The binder covered a surface of a Lactococcus universal stress protein made up of an exposed strand near the end of the chain, with a largely nonpolar patch of helix and loop on one flank and a charged helix on the other. The binder itself was a miniprotein of 71 residues.

Target sequence: MSNYKKVLVPLDGSENSYKALREAAEIARFNNDELFILTVQDDGSLYGHALPILKQNYTKASEMILQKALDIVKDILNPQTFVVVGSPKRQIVEFATEQKADLIVIGATGSNYFERMTLGSTTAYVVNHAPCHVTVVR

Starting binder sequence: MSEAIKKMLEFANSLAEQFGGATYIEPEISDDPPEYVRLKVKSKKTGKIREITVRLSESGTLVAQIEELKQ

Backbone model:
């Protein structure tokens, strides 16, 4: 059994995403896995073309999300944080592929959750397209 | 059936629906701690078989592990 699994946790600032992080941290702690914490800046359809003030606001939000994440996982040896820009569902799958993640731990819903009885669109996409195992947290 | 098992089964079924639940195999339900529910679901579209195992953490968080199985 490999002791160096790569566990990916996408965060969007929602409480469900932090629930997913807490569960992923328990998994990584128990197995001594690498923990990759990813937030995606969804700046609309203008990938990186947003007005400077809007881009600055997205950067601040990502910093706050990741700072809270590091506080939650302060017990983990060497957590790694990442920020990418683009469509969350596509970027999560692409990042998992590029980093050869072994597991994605993701919240059932994200920040714009409306329908309580179904998965959020990002989570549904990740479950169906991920290159690895997926754990969904609600 | 306990409330925990009901919650786990409901969550497992919602995930199975997302996979297109073409083949239903009797759910494995364990009432012995640690409690869990396990389903095997075959996608109508892709034929992929996935195993969904749901447990309830001590904090009350539903945790669903989804694994692809060879057909």
């Amino acid at each position: 059994m490999s002791n160096y699994k790569k566990v990916l946790v996408p965060l969007d600032g929602s409480e469900n995403s932090y629930k997913a992080l807490r569960e992923a941290a328990e998994i990584a702690r128990f197995n001594n896995d690498e923990l990759f914490i990813l937030t995606v800046q969804d700046d609309g359809s203008l990938y990186g073309h947003a007005l400077p003030i809007l881009k600055q606001n997205y950067t601040k939000a990502s910093e706050m999300i990741l700072q809270k994440a590091l506080d939650i996982v302060k017990d983990i040896l060497n957590p790694q944080t990442f920020v990418v820009v683009g469509s969350p569902k596509r970027q999560i799958v692409e990042f998992a592929t590029e980093q050869k993640a072994d597991l994605i731990v993701i919240g059932a819903t994200g920040s714009n959750y409306f329908e309580r009885m179904t998965l959020g669109s990002t989570t549904a996409y990740v479950v169906n397209h991920a290159p690895c195992h997926v754990t969904v947290v609600r | 059936m306990s409330e925990a098992i009901k919650k786990m089964l409901e969550f497992a079924n919602s995930l199975a629906e997302q996979f297109g639940g073409a083949t239903y195999i009797e759910p494995e339900i364990s009432d012995d701690p640690p409690e869990y529910v396990r389903l095997k679901v075959k996608s109508k579209k892709t034929g992929k078989i996935r195993e969904i195992t749901v447990r309830l953490s001590e904090s009350g968080t539903l945790v669903a592990q989804i694994e692809e199985l060879k057909q």

All structures and changes in binding described here were computed, and none was measured at the bench.

In the starting model, Leu62, Ala64 and Ile66 of the binder's fourth strand formed backbone hydrogen bonds with target Arg138, Val136 and Val134, respectively. The binder's first helix laid Phe11, Leu15, Gln18 and Phe19 across target Leu119, Val127, Val136 and Arg138, while binder Arg55 made a salt bridge with target Glu23. A script chose swaps in the binder, and each candidate was built on and compared with the best design so far, called the template.

The first candidate carried V63Q, at a fourth-strand valine that rested against target Glu23. It was predicted to be a weaker binder than the template and was set aside. The glutamine kept the contact and added a hydrogen bond to Glu23, which may not have repaid the loss of a branched residue well suited to a strand.

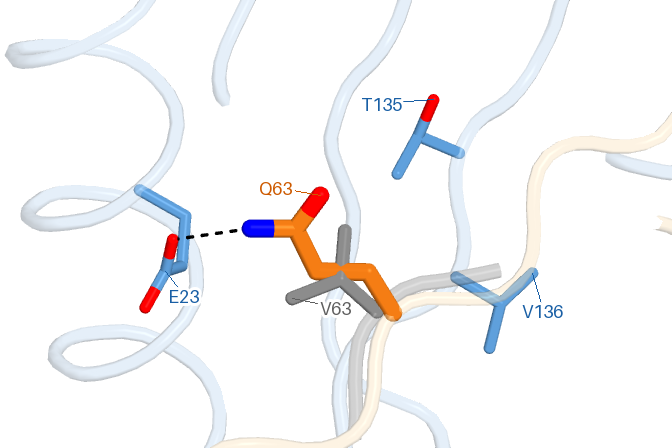
V63Q is shown near target Glu23, Thr135 and Val136, with the old side chain gray, the new one orange and target residues blue. The close-ups each come from a single predicted structure, whose polar contacts are dashed; the description keeps to bonds found in a majority of the models.

E67H altered a loop glutamate that lay against target His133. The variant was modelled as a worse binder than the template and was dropped. The histidine touched the same neighbor, so the contacts offered little explanation, although an acid may be a better partner for His133 than another imidazole.

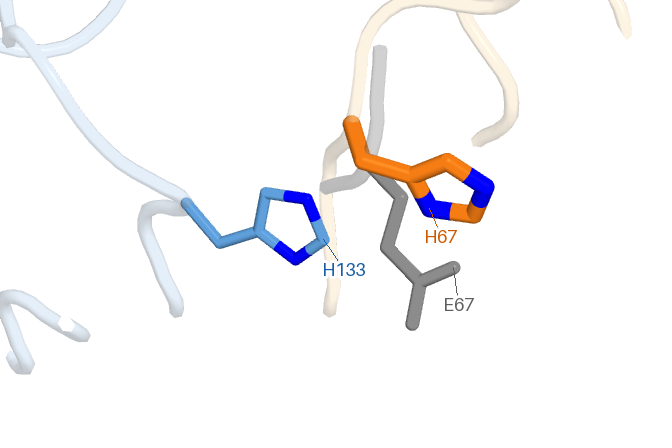
E67H is shown beside target His133.

Q65H replaced a fourth-strand glutamine that only grazed target Val134 and Thr135. Predicted engagement with the target intensified, and this candidate became the template. The histidine leaned on target His133 and formed a hydrogen bond with Thr135. Its ring probably suited the site by offering both a flat face and a polar edge.

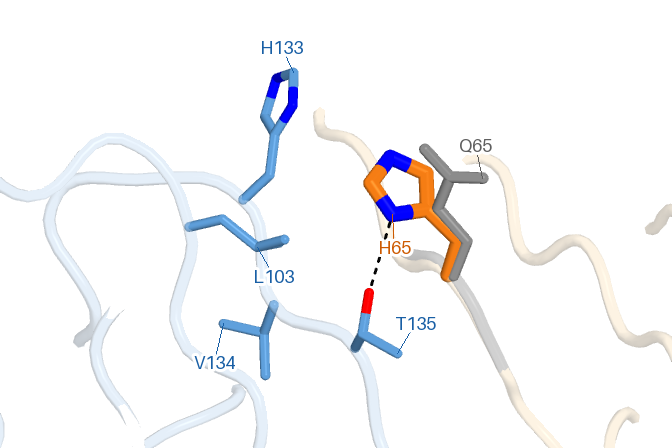
Q65H is shown among target Leu103, His133, Val134 and Thr135.

The next candidate combined S14N, R55Y and H65L. In the template, helical Ser14 brushed target Thr118 and Arg138, third-strand Arg55 now only skimmed target Glu23, and His65 engaged target His133 and Thr135. The variant was computed to bind far worse and was discarded. The binder sat in a different pose, with its Leu65 against target Phe82 and its Tyr55 just reaching target Phe82 and Gln99. Losing the histidine's hydrogen bond may have contributed, but the three swaps could not be separated.

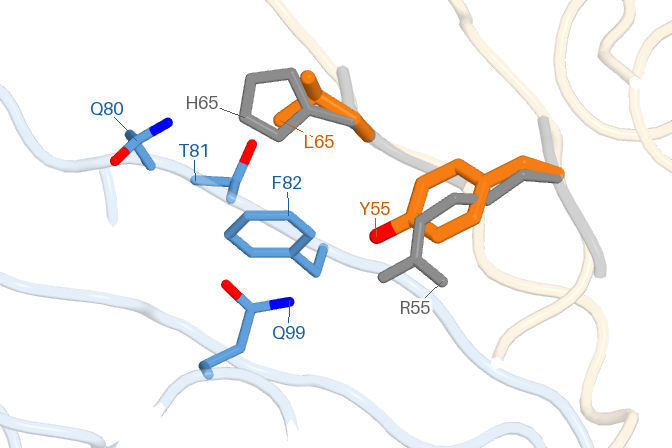
H65L and R55Y are shown near target Gln80, Thr81, Phe82 and Gln99, with the old binder laid onto the new pose.

S59N changed a loop serine that had no lasting contact with the target. The candidate was predicted to be an equally effective binder, and the template stayed. The asparagine likewise found no steady partner, which probably accounted for the indifference.

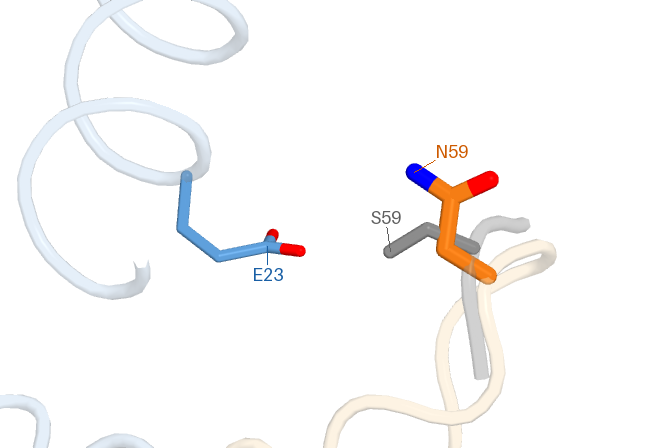
S59N is shown with target Glu23.

R55A removed the long, basic side chain that lightly touched target Glu23. This variant was modelled as about as good a binder as the template and was not adopted. The alanine made no stable contact, while binder Ser59 and Thr61 took up hydrogen bonds to Glu23. The arginine thus seemed dispensable, perhaps because neutral donors could serve the same carboxylate.

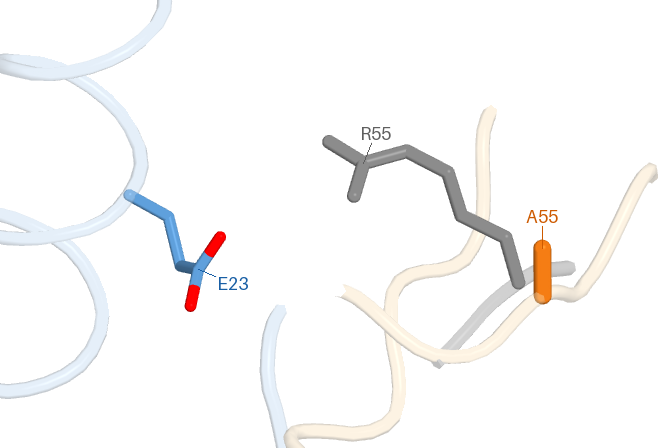
R55A is shown with target Glu23.

F11Y, Q18K and H65Y were made together. Binder Phe11 had covered target Val136 and Arg138, binder Gln18 had met target Leu119, and binder His65 had held target His133 and Thr135. Predicted engagement faded sharply, and the template was retained. The variant could not be placed on the target with any certainty, so no contacts were available to single out a cause.

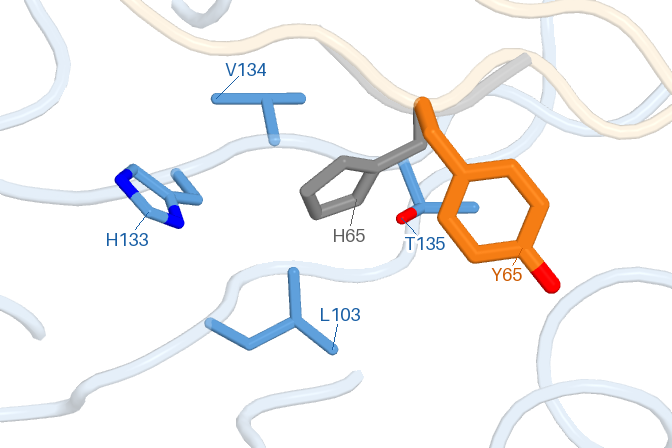
H65Y is shown near target Leu103, His133, Val134 and Thr135, with the variant laid onto the template's pose.

Another candidate joined S59N to T61N and E68P. The binder's loop residues Ser59 and Glu68 had no steady partners, and its fourth-strand Thr61 made only glancing contact with target Lys19, Glu23, Val137 and Arg138. The variant was computed to bind better, and all three swaps entered the template. Both asparagines formed hydrogen bonds with target Glu23, and binder Asn61 also lay against target Val137. The proline settled on target Cys132 and His133, while binder Arg50 gained hydrogen bonds to target Asn128 and the Val127 backbone. Both ends of the strand may have been better secured. Since S59N alone had been neutral, the gain presumably needed at least one of its companions.

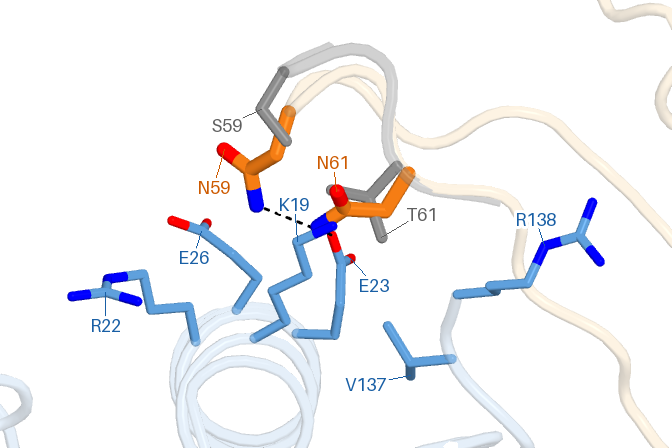
T61N and S59N are shown among target Lys19, Arg22, Glu23, Glu26, Val137 and Arg138.

P27M replaced a proline in the binder's first strand, away from the target. The candidate was predicted to be a stronger binder and became the template. The methionine made no steady contact either, but binder Gln18 gained contact with target Ala124 and a backbone hydrogen bond to target Asn128. Binder Arg50 lost its bond to Asn128, and binder Glu58 drew near the like charge of target Glu26. The benefit was presumably indirect: proline lacks a backbone amide hydrogen, and its removal may have let the sheet settle more favorably.

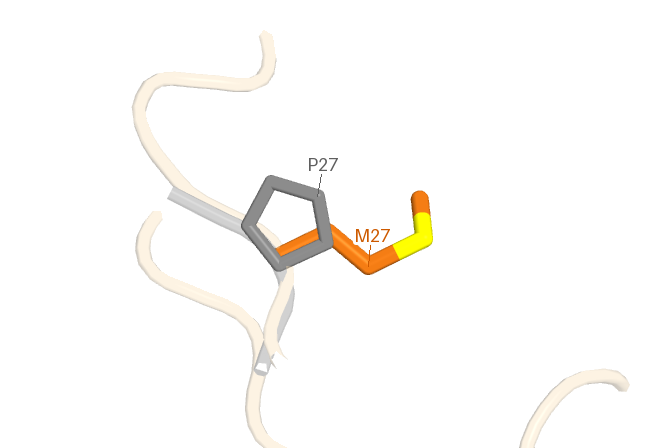
P27M is shown with no target residue close enough to draw.

E26D shortened the binder's own Glu26, a first-strand residue clear of the interface. The variant was modelled as a match for the template in binding and was not kept. The aspartate preserved the charge and remained out of contact.

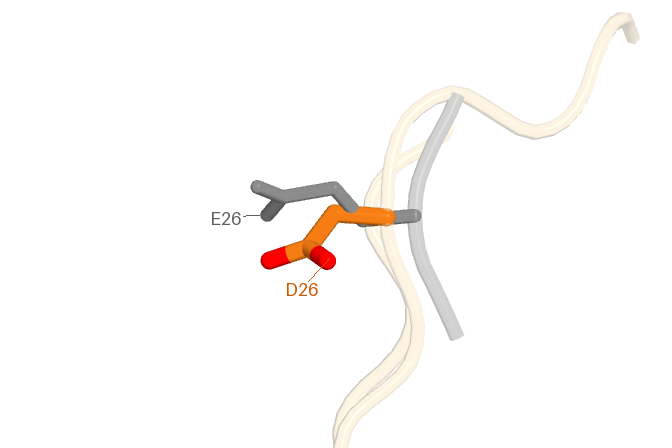
E26D is shown with no target residue nearby.

V54A trimmed a third-strand valine that had no regular partner on the target. Predicted engagement remained steady, and the template stood. The alanine also lay apart from the target. Binder Leu15 reached target Val136, binder Glu67 met target His133, and binder Glu58 moved away from target Glu26, apparently to little net effect.

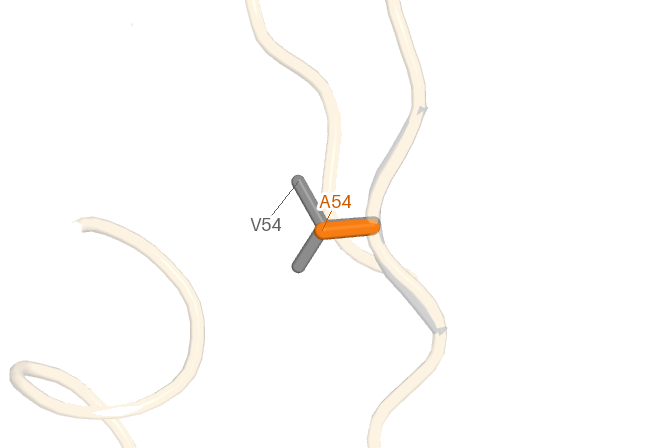
V54A is shown with no target residue in range.

I25L exchanged a first-strand isoleucine, also outside the interface, for its isomer. The variant was computed to bind about as well and was not carried forward. The leucine formed no lasting target contact, and the loss of a hydrogen bond from binder His65 to target Tyr4 had no evident cost.

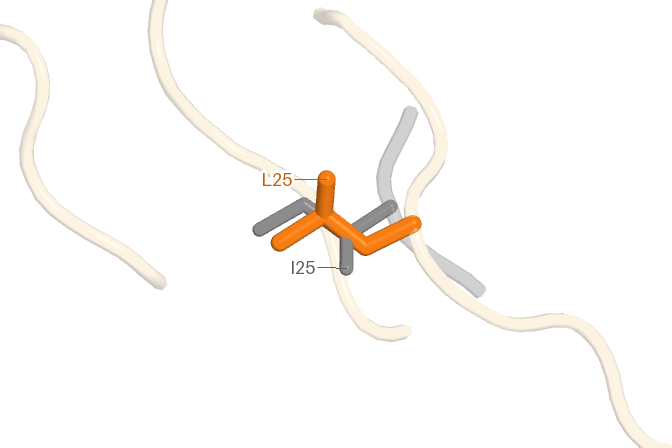
I25L is shown without any neighboring target residue.

A64W put a large ring in the middle of the fourth strand, where alanine had paired with target Val136 through the backbone alone. The candidate was predicted to be a much weaker binder and was rejected. The tryptophan kept that pairing and pressed on target Val127 and Val136. Despite some new contacts elsewhere, binder Phe11 lost target Ala108 and Val136, and binder Gln18 lost target Ala124. The indole probably crowded the first helix out of its usual seat.

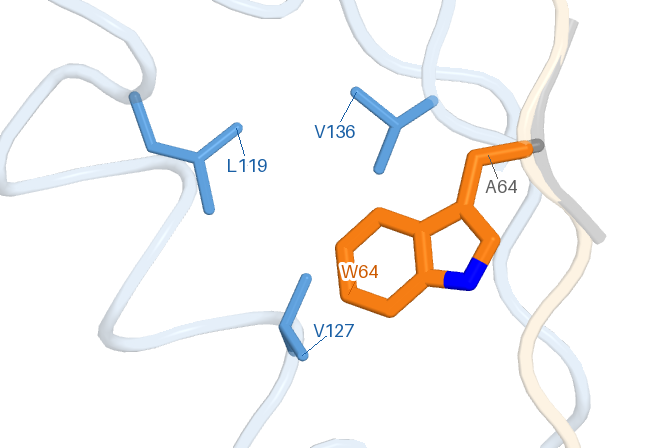
A64W is shown with target Leu119, Val127 and Val136.

I66A cut back the fourth-strand isoleucine that covered target Val127 and paired with the backbone of target Val134. Modelled engagement fell steeply, so the template was unchanged. The backbone bond survived, but the contact with Val127 vanished, and a new one between binder Leu69 and target Asn128 did not compensate. Strand pairing seemed to need the support of buried nonpolar surface.

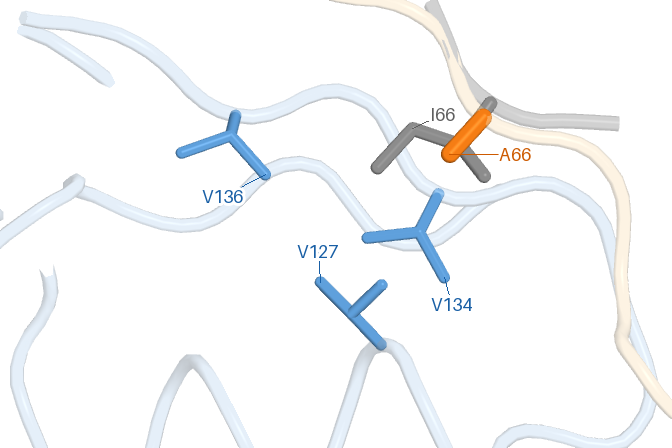
I66A is shown with target Val127, Val134 and Val136.

A64M returned to the alanine whose backbone paired with target Val136. The variant was computed to bind about as well as the template, which was kept. The methionine preserved the pairing and added side-chain contact with Val136. Binder Ser14 and Glu67 gained contacts, but binder Leu15 and Phe19 parted from target Leu119 and Val127, and binder Gln18 lost its bond to target Asn128. A flexible chain apparently fitted where a rigid indole had not, with gains and losses roughly cancelling.

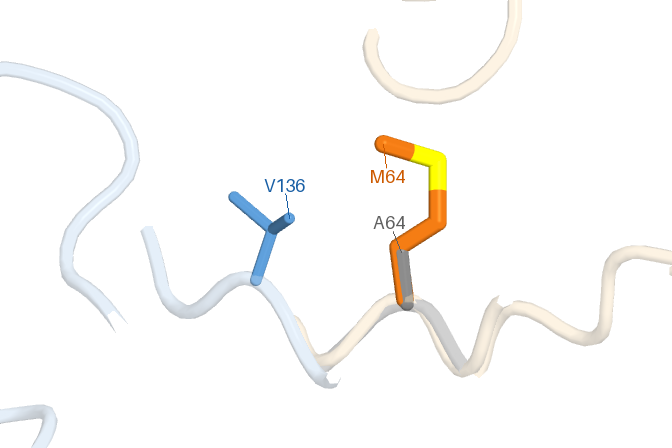
A64M is shown beside target Val136.

L69M changed a loop leucine that scarcely reached target Asn128. The candidate was expected to be an equally effective binder and was not adopted. The methionine touched Asn128 just as lightly, suggesting a peripheral position, and the bond from binder His65 to target Tyr4 again lapsed without apparent penalty.

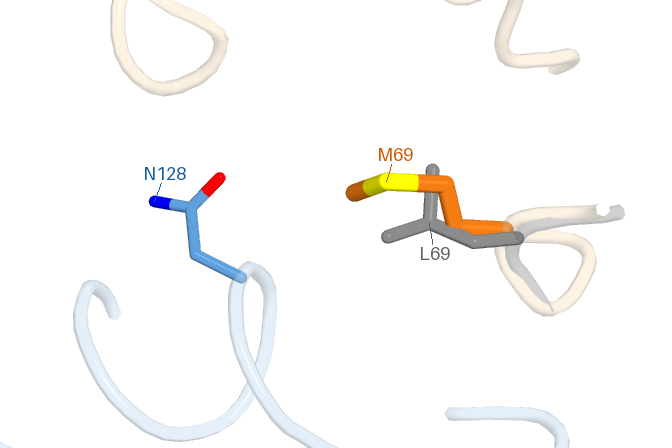
L69M is shown beside target Asn128.

F11Q replaced the first-helix ring that spanned target Ala108, Val136 and Arg138. The variant was modelled as a worse binder than the template and was set aside. The glutamine lay along Arg138 and formed a hydrogen bond to it, but left Ala108 and Val136. Binder Ser14 gained a bond to the backbone of target Met117, while binder Gln18 and His65 lost their links to target Ala124 and Tyr4. The new polar bonds probably could not replace the ring's nonpolar cover.

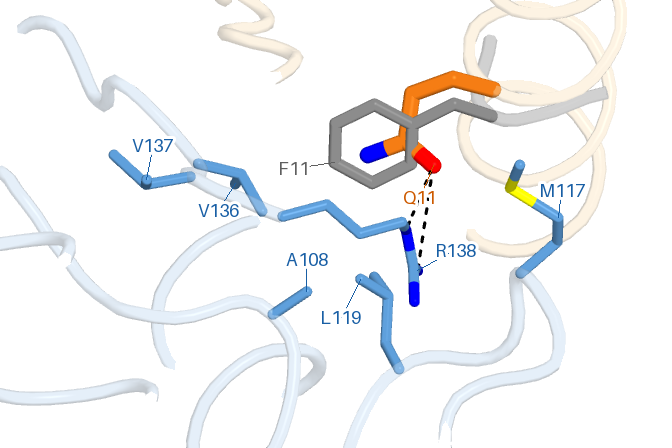
F11Q is shown among target Ala108, Met117, Leu119, Val136, Val137 and Arg138.

L15F, I66H and E67Q came as a group. Binder Leu15 had rested on target Leu119, binder Ile66 had covered target Val127 while pairing with Val134, and binder Glu67 had brushed target His133. Predicted engagement faded greatly, and none of the swaps was kept. The phenylalanine met target Val127 and Val136, the glutamine formed a hydrogen bond with His133, and the new histidine retained only the backbone pairing. Binder Phe11 also lost target Ala108, and binder Arg50 its bond to the target backbone. The resemblance to I66A pointed to position 66, though its share was not isolated.

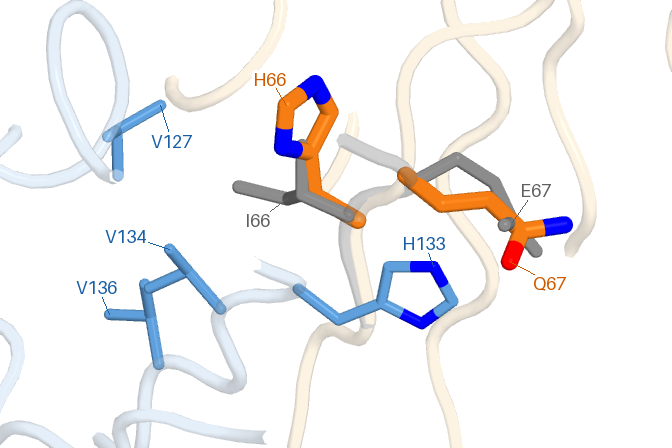
I66H and E67Q are shown with target Val127, His133, Val134 and Val136.

A64N placed a short amide at the alanine paired with target Val136. The variant was computed to bind far worse and was discarded. No reliable arrangement of the complex emerged, so contacts could not explain the result. Asparagine favors strands poorly, and burying its polar group may have been costly in a space that accepted alanine and methionine.

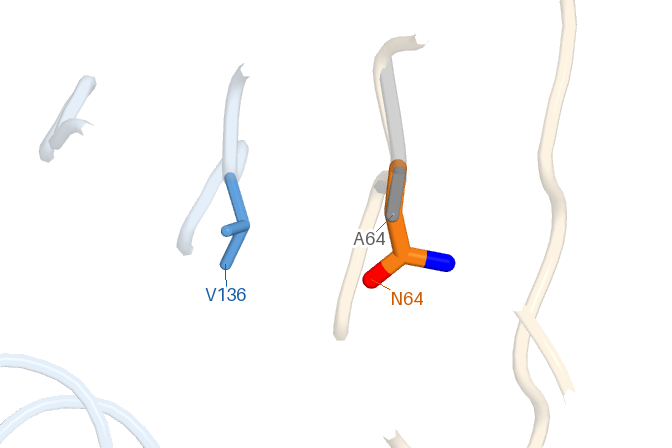
A64N is shown beside target Val136.

The best design overall was the template reached with P27M, which also carried S59N, T61N, Q65H and E68P. It was predicted to bind far better than the starting design, and its interface was modelled with confidence.

Final binder sequence: MSEAIKKMLEFANSLAEQFGGATYIEMEISDDPPEYVRLKVKSKKTGKIREITVRLSENGNLVAHIEPLKQ

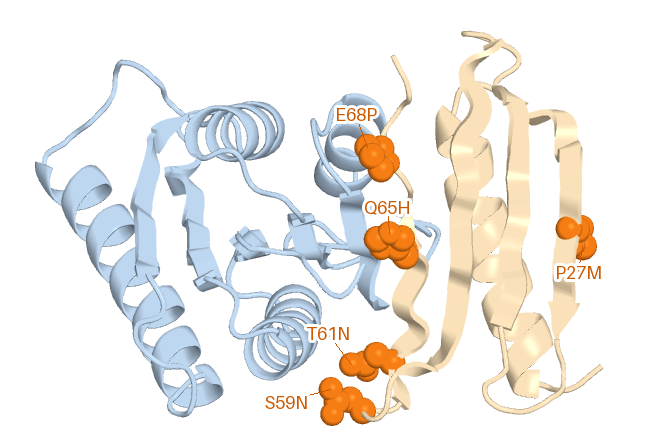
The whole final complex is shown with the target pale blue, the binder pale orange and the side chains that differ from the start as orange spheres.

The predictions favored a binder that paired its backbone at positions 62, 64 and 66 with the target's exposed strand and covered the adjoining nonpolar patch. That cover called for a substantial aliphatic side chain at binder position 66, over target Val127, and a hydrophobic ring at position 11, over target Ala108 and Val136. Binder Leu15, Gln18 and Phe19 completed it. Position 64 suited a small or flexible nonpolar residue, and position 63 did better with valine than with glutamine.

Around this core, the models preferred histidine at binder position 65, facing target His133 and Thr135. They also favored, as a set, asparagines at 59 and 61 donating hydrogen bonds to target Glu23 and proline at 68 against target Cys132 and His133. Away from the interface, methionine was preferred to proline at 27. The choices to avoid were a bulky ring or a polar amide at 64, a truncated side chain at 66, histidine at 67, and the exchange of a nonpolar side chain at 11 or 63 for one that offered an extra hydrogen bond.